The target was a DUF5615 family PIN-like protein from Bacillaceae: MKVLLDENITPKVIIYLKRLGHDVESIQSYGLQGISDKEVLELAVREERILITQNGKDFIIQVPPTENAMHHNGLVWLKFHVTKANAEILSVKMNHFFAIESSLRNSIWRVKENLGIFYFQKRYPSPPKELSL

The starting antibody Fv, numbered sequentially along each chain, was: VH: DVQLQESGPSLVKPSQTLSLTCSVTGDSITSAVYSWIRKFPGNRLEYMGYVFYGGNTNYNPSLKSRISITRDTSKNQYYLDLNSVTTEDTATYYCANGVRDYWGQGTLVTVSA VL: DIVLTQSPATLSVTPGNSVSLSCRASQSSDALSHWYQQKSHESPRLLIKYVEFLESGIPSRFSGSGSGTDFTLSINSVETEDFGMYFCQQNYGKLFTFGGGTKLEIK

Predicted complex (target, then binder):
């Protein structure tokens, strides 16, 4: 999978996902810290990358089903903070998720963690879907 | 193949503005992030700043009051302006693709009275 | 700000031998080291991203490792085309920070 990490996600996720065979870049690796959320989304779309973020509210208003929206390659909204301590297990679970879901195009997924189980919840398009990993 | 070529004066007097051009071929400058980097005597490298796909810029804070990066998309060129130069600005100046490993060959600019 | 200190400043090696180049950050951060090569009369070339990942077209004799404040570029069986300058680089905040470089030269 091709992935773009929003700023504030620990760069450790880059290493773990790249070791698992994914093409991963981040806003920090591009030196683009402080660009607008619209510009982050434009970069992800231009480079055909799935966008992973901890601050999904500012992105969901710019994508389908919103009118005049920017079509995208997948938006994954983490509902928890990624730390050095959880970066590796998150990356393993993300890798499993990518193996199950062959395309995330124009889909919005929320990810929650509880007691070591990661809940991947498709919020758009219908029908809703949940994977416990 | 993307190619970058720096051009401009090799000698600039103190207090003047250093102005350089980067000519890009093989890609559109609106399709990538483009940057300026300089190498001082003694081989120290400094990242100066970039221009983003939509034309917005970000600068090294140490230079932010003196630096301007602009572009002319019709010529597929982007530019460096560094104001109020001193002899400490003597360096080899490179243009580069900030998200890809393409660099110009570099141009030496000497700041001397 | 982070200062990246590369050592040694100059490393003399006979072709065929292996070497390691050190990059040390002045403070611990989540920043990851990248490595560039600059041969005489050439522009810099990106060798390694994110500590350990070789860029396309880079020979497998190059490798990277490290974490925290200490990062290493290794060259197994140095070839004559490998002589030149080597720079480490990290992103810290909005700033790309380069190390001072290590010159790899023929012994």
């Amino acid at each position: 999978m091709k992935v773009l990490l929003d700023e504030n996600i620990t760069p450790k996720v880059i290493i773990y996902l790249k070791r698992l065979g994914h093409d991963v870049e981040s806003i920090q690796s591009y030196g683009l810290q402080g660009i607008s959320d619209k510009e982050v989304l434009e970069l992800a779309v231009r480079e055909e990358r799935i966008l992973i973020t901890q601050n999904g509210k500012d992105f969901i208003i710019q994508v389908p089903p919103t009118e005049n929206a920017m079509h995208h390659n997948g938006l994954v909204w983490l509902k928890f903070h990624v730390t050095k301590a959880n970066a590796e297990i998150l990356s393993v679970k993300m890798n499993h998720f990518f193996a199950i879901e062959s395309s995330l195009r124009n889909s919005i997924w929320r990810v929650k963690e509880n007691l070591g189980i990661f809940y991947f919840q498709k919020r758009y398009p219908s029908p809703p879907k949940e994977l416990s990993l | 193949d993307v190619q970058l070529q720096e051009s401009g004066p090799s000698l600039v007097k103190p207090s003047q503005t250093l102005s350089l051009t980067c000519s890009v071929t093989g890609d559109s400058i609106t399709s990538a992030v483009y940057s300026w980097i300089r190498k001082f005597p003694g081989n120290r490298l400094e990242y100066m700043g970039y221009v983003f796909y939509g034309g917005n810029t970000n600068y090294n804070p140490s230079l932010k009051s003196r630096i301007s990066i602009t572009r002319d998309t019709s010529k597929n060129q982007y530019y460096l302006d560094l104001n109020s130069v001193t002899t400490e600005d003597t360096a080899t100046y490179y243009c580069a693709n900030g998200v890809r490993d393409y660099w110009g060959q570099g141009t030496l600019v000497t700041v001397s009275a | 700000d982070i200062v990246l200190t590369q050592s040694p400043a100059t490393l003399s090696v006979t072709p065929g031998n292996s070497v390691s180049l050190s990059c040390r950050a002045s403070q611990s951060s989540d920043a990851l080291s990248h490595w560039y090569q600059q041969k005489s009369h050439e522009s810099p070339r990106l060798l390694i991203k994110y500590v350990e990942f070789l860029e396309s077209g880079i020979p497998s004799r190059f490798s990277g490792s490290g974490s925290g404040t200490d990062f290493t570029l290794s060259i197994n069986s140095v070839e004559t085309e490998d002589f030149g300058m080597y720079f480490c680089q990290q992103n810290y905040g909005k700033l790309f920070t380069f190390g001072g470089g290590t010159k790899l030269e023929i012994k």

All structures and binding outcomes described here were predicted by computation, and none was measured.

The first candidate, VL K49D, ranked lower than the starting design. This framework lysine had formed a salt bridge with target E25, whereas aspartate put a negative charge beside that glutamate. Turning attraction into repulsion probably explained the decline, although VL K94 also lost contact with target Q33.

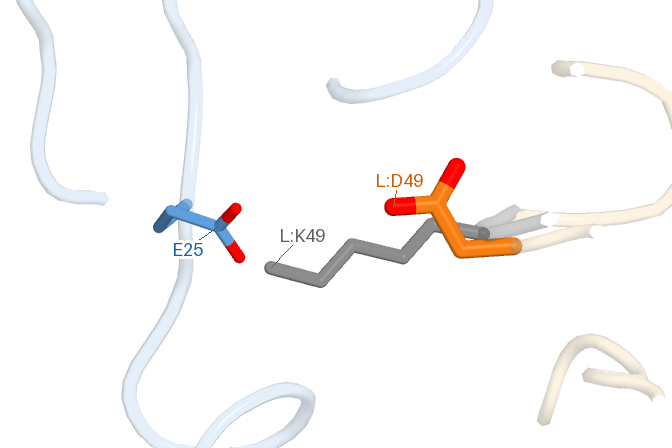
VL K49D is shown beside target E25, with the old side chain gray, the new one orange and the target blue. Here and below, any dashes link polar atoms that lie close in one sampled model; the description keeps to bonds found in a majority of the models.

VL Y50W+K94T was predicted to impair binding severely. In CDR-L2, Y50 had rested against target I14, K18, E25 and S29, hydrogen bonding to E25 and S29, while K94 in CDR-L3 had touched target Q33. The candidate could not be placed reliably on the target. Tryptophan is bulkier than tyrosine and lacks its hydroxyl, making it a plausible cause, but neither substitution was tested alone.

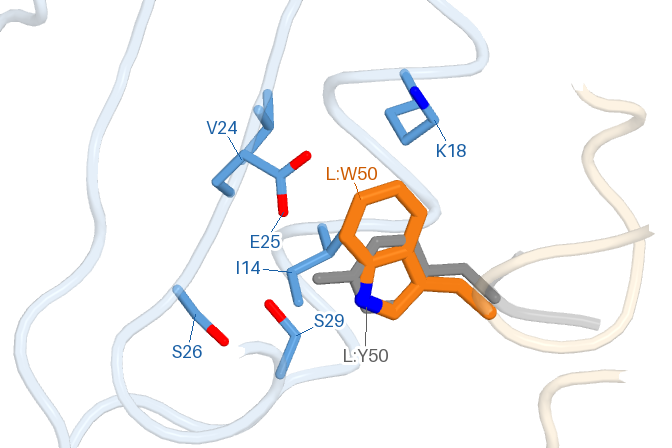
VL Y50W is shown among target I14, K18, E25 and S29.

VL F96V also ranked below the starting design. The CDR-L3 phenylalanine had lain against target Y30 and G31, but valine only grazed G31. Nearby contacts shifted, with VL Y92 reaching target P11, yet these adjustments apparently could not replace the broad surface of the ring.

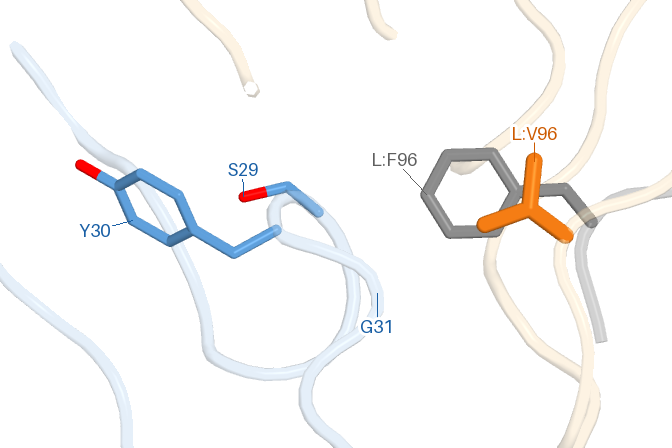
VL F96V appears with target S29, Y30 and G31.

VH F52H + VL N91S was predicted to improve binding and became the current lead. In CDR-H2, histidine kept phenylalanine's contact with target L32 but not those with I35 and E39. In CDR-L3, serine sat against target S29, where asparagine had hydrogen bonded to the backbone of Q28 and S29. Several other contacts disappeared, but VH Y53 gained target E39, and VL L32 and Y92 engaged target Q28. The smaller side chains may have let neighboring residues settle better, though neither could be credited separately.

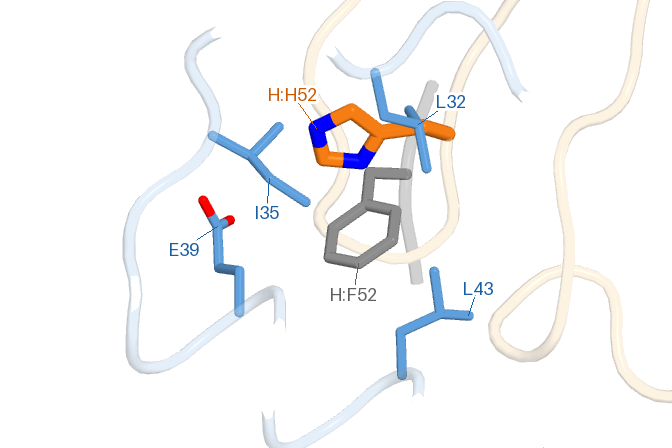
VH F52H is shown near target L32, I35, E39 and L43.

VH V99N left predicted binding essentially unchanged and was not kept. Either side chain at this CDR-H3 position lay against target Y30. Hydrogen bonds appeared elsewhere to target E39 and R46, while the one from VH Y50 to target G31 vanished, so gains and losses may have balanced.

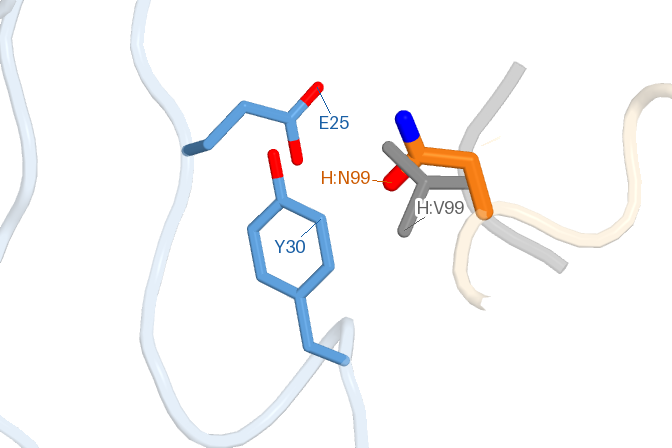
VH V99N appears beside target E25 and Y30.

VH G54S + VL D30S+L32P+F53Y ranked far lower than the current lead and yielded no dependable complex. VH G54 had only skimmed target E39, but the VL positions were well engaged: D30 formed a salt bridge with target K12, L32 met target P11, Q28 and S29, and F53 covered target I15, K18 and R19. Removing the charge or constraining CDR-L1 with proline might have hurt, but the effects were inseparable.

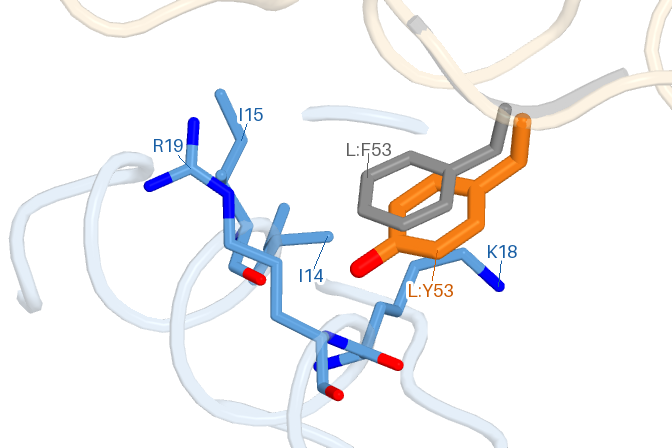
VL F53Y is overlaid on the earlier design's pose, near target I15, K18 and R19.

VL D30E was predicted to diminish binding. Aspartate had touched target P11 and paired with K12, whereas the longer glutamate paired with target K84 instead. The charge was conserved, which suggested that its placement mattered too.

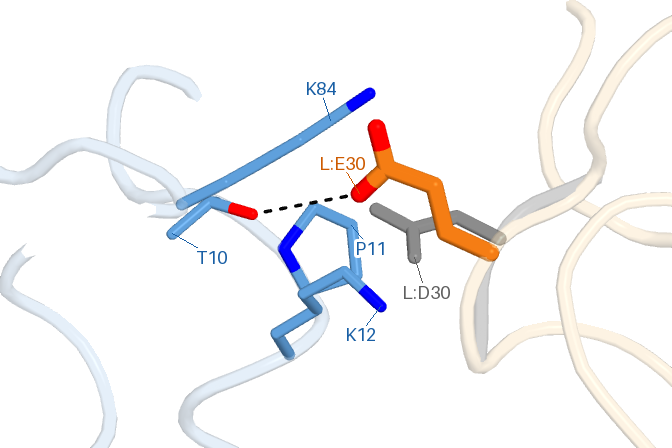
VL D30E is shown with target P11, K12 and K84.

With VL E52T, the ranking fell sharply. The CDR-L2 glutamate had formed a salt bridge with target R19, which a short, neutral threonine cannot reproduce, and no convincing binding arrangement emerged. Because this substitution stood alone, it pointed to that charge pair as an important anchor.

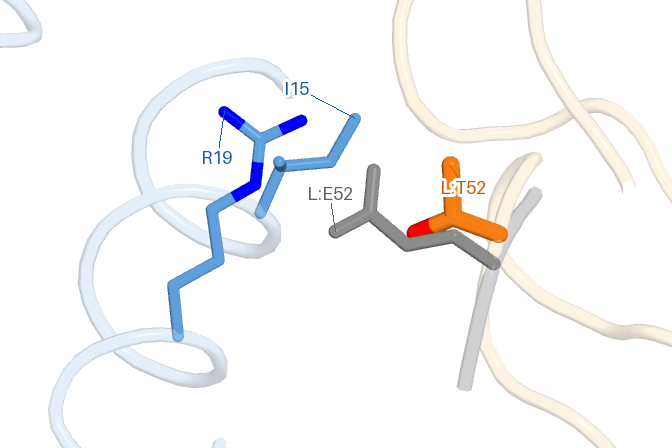
VL E52T appears next to target I15 and R19.

VH Y53F was predicted to boost binding and was carried forward. The CDR-H2 tyrosine had contacted target E39, L43 and R46, with hydrogen bonds to E42 and the E39 backbone. Phenylalanine retained the packing against E39 and L43, and VL K94 gained a hydrogen bond to the backbone of target Q33. A hydroxyl must shed water to enter an interface, and its bonds here may not have repaid that cost.

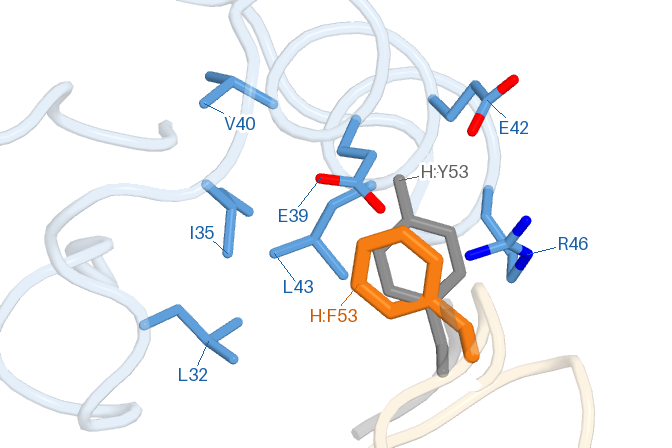
VH Y53F is shown among target E39, E42, L43 and R46.

VH G98D ranked far below the current lead. Neither residue at this CDR-H3 position touched the target consistently, so direct contacts did not explain the drop. VL V51 lost target I15 and VL K94 lost its bond to target Q33, perhaps because replacing a flexible glycine with a charged residue disturbed the loop and its surroundings.

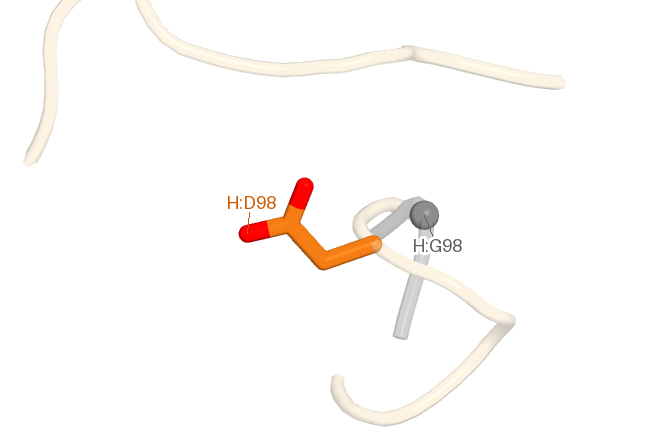
VH G98D is shown with no target residue near enough to draw.

VH S31R was predicted to impair binding. The CDR-H1 serine had leaned on target R46, and arginine kept that contact while adding a hydrogen bond through its own backbone. The contacts alone did not account for the result, though bringing positive side chains together may have been unfavorable.

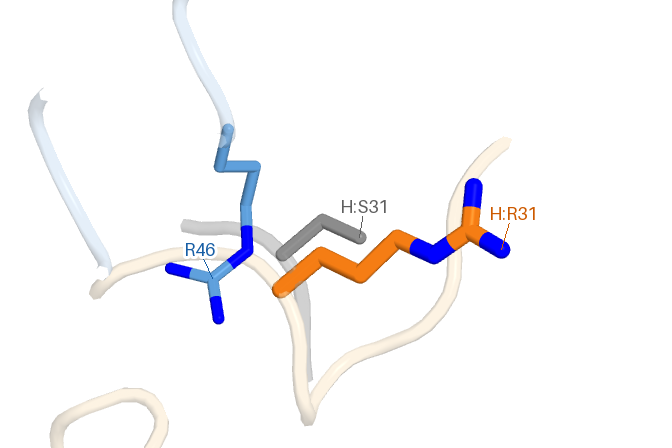
VH S31R appears alongside target R46.

VH S31R + VL F53E+Y92N+K94V ranked much lower, and its position on the target was uncertain. Besides repeating the unfavorable arginine, it put a charge where VL F53 had covered target I15, K18 and R19. It also altered VL Y92, whose backbone had bonded to target Q28 and Q33, and VL K94, another partner of Q33. Lost aromatic packing was one possible cause among several.

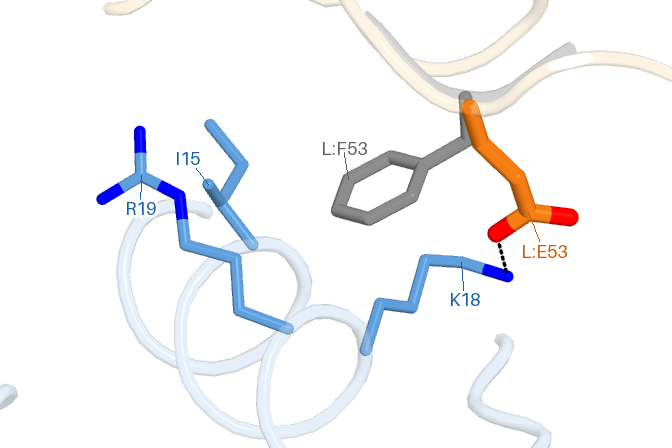
VL F53E is shown with target I15, K18 and R19.

VH N56G ranked higher and joined the current lead. This CDR-H2 asparagine had bonded to target E39 in the starting design, but by now had no persistent target contact, and glycine made none either. Nearby VH F53 gained target I35, suggesting an indirect benefit from extra room or flexibility in the loop.

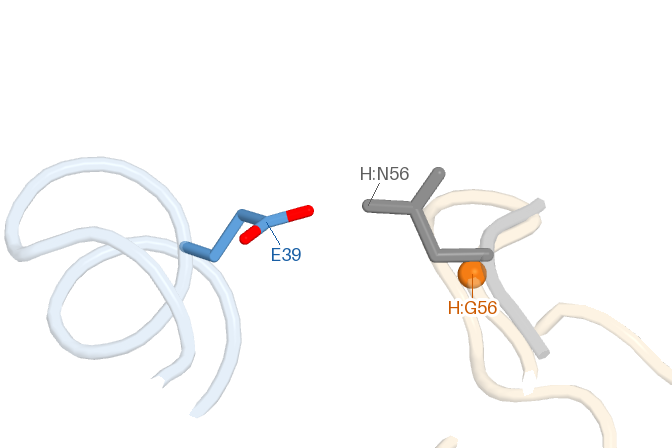
VH N56G appears near target E39.

VH V99N, tried again in this newer background, was predicted to diminish binding. Valine had rested against target Y30, whereas asparagine now merely brushed Y30 and E25, and VH F53 lost target I35. The earlier asparagine had preserved the Y30 packing, so tolerance for it seemed to depend on the surrounding loops.

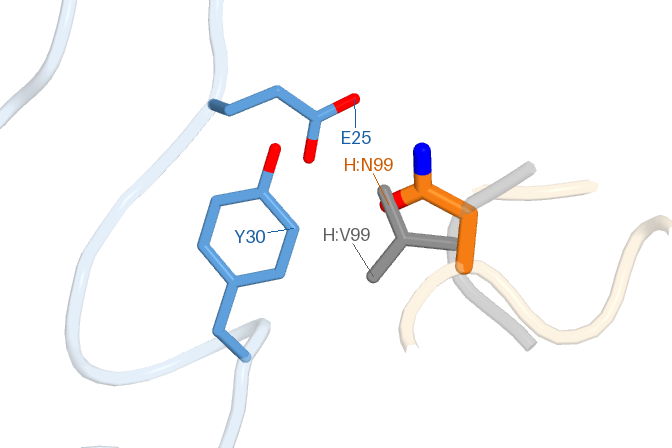
VH V99N is shown with target E25 and Y30.

VH T30A+A32H + VL F53Y+S91Y ranked far lower. VH position 30 lost its backbone hydrogen bond to target R46, and VH H32 scarcely reached target E47. VL Y53 traded packing against target I15 and R19 for bonds to their backbone, while VL Y91 left target S29 for Q28, G31 and Q33. Despite new hydrogen bonds, packing against target P11 and L32 was also reduced. A poorer overall fit seemed likely, with no single substitution identifiable as the cause.

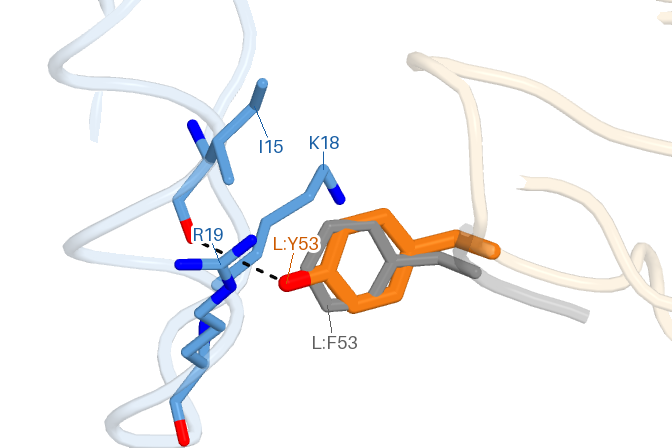
VL F53Y appears beside target I15, K18 and R19.

VH A32I+Y50R+G54A + VL G93E was predicted to improve binding and was kept. In CDR-H1, I32 nestled against target Y30, L43 and E47, which alanine had hardly reached. In CDR-H2, A54 made fuller contact with target E39, while R50 preserved the hydrogen bond to the target G31 backbone but gave up target L32. VL E93, like the glycine before it, only grazed target Q33. Better filling of space plausibly helped, although the gain belonged to the set as a whole.

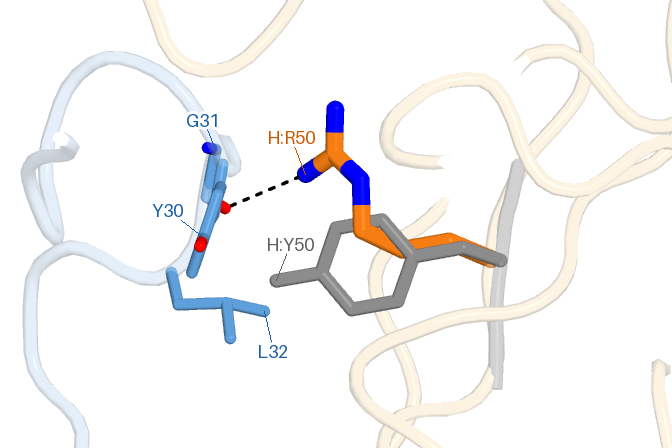
VH Y50R is shown near target Y30, G31 and L32.

That candidate was the best overall and ranked far above the start. It carried VH A32I+Y50R+F52H+Y53F+G54A+N56G and VL N91S+G93E, and its interface was predicted with confidence.

Its sequence was: VH: DVQLQESGPSLVKPSQTLSLTCSVTGDSITSIVYSWIRKFPGNRLEYMGRVHFAGGTNYNPSLKSRISITRDTSKNQYYLDLNSVTTEDTATYYCANGVRDYWGQGTLVTVSA VL: DIVLTQSPATLSVTPGNSVSLSCRASQSSDALSHWYQQKSHESPRLLIKYVEFLESGIPSRFSGSGSGTDFTLSINSVETEDFGMYFCQQSYEKLFTFGGGTKLEIK

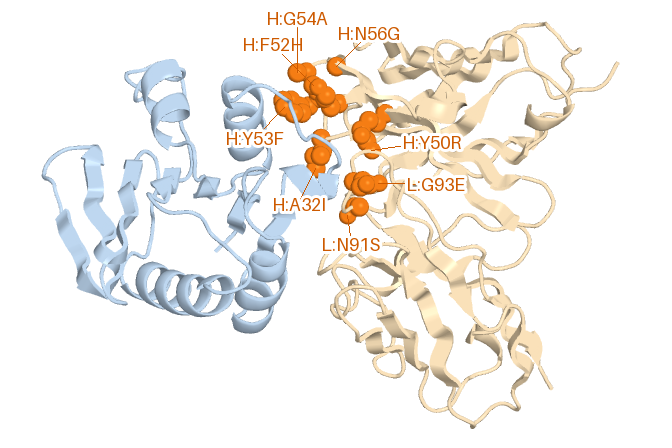
The whole final complex is shown with the target pale blue, the binder pale orange and side chains that differ from the start as orange spheres.

Taken together, the predictions favored a VL with charges matched to the target: K49 opposite target E25, E52 opposite target R19, and the short acidic D30 near target K12. They also favored keeping its aromatic residues, with VL Y50 hydrogen bonding to target E25 and S29, VL F53 covering target I15, K18 and R19, and VL F96 against target Y30 and G31. Of those rings, only F96 was tested alone.

In VH, the predictions favored nonpolar packing, with F53 against target L32, I35 and L43, V99 against target Y30, and a glycine at position 56. VH I32, R50, H52 and A54 and the small VL S91 also contacted the target in the best design, though each arrived with other substitutions.

The changes to avoid were those that placed like charges together, removed the salt bridge to target R19, shrank VL F96 or put aspartate at VH G98. Extra hydrogen bonds were no guarantee of better predicted binding, especially when packing was lost along the way.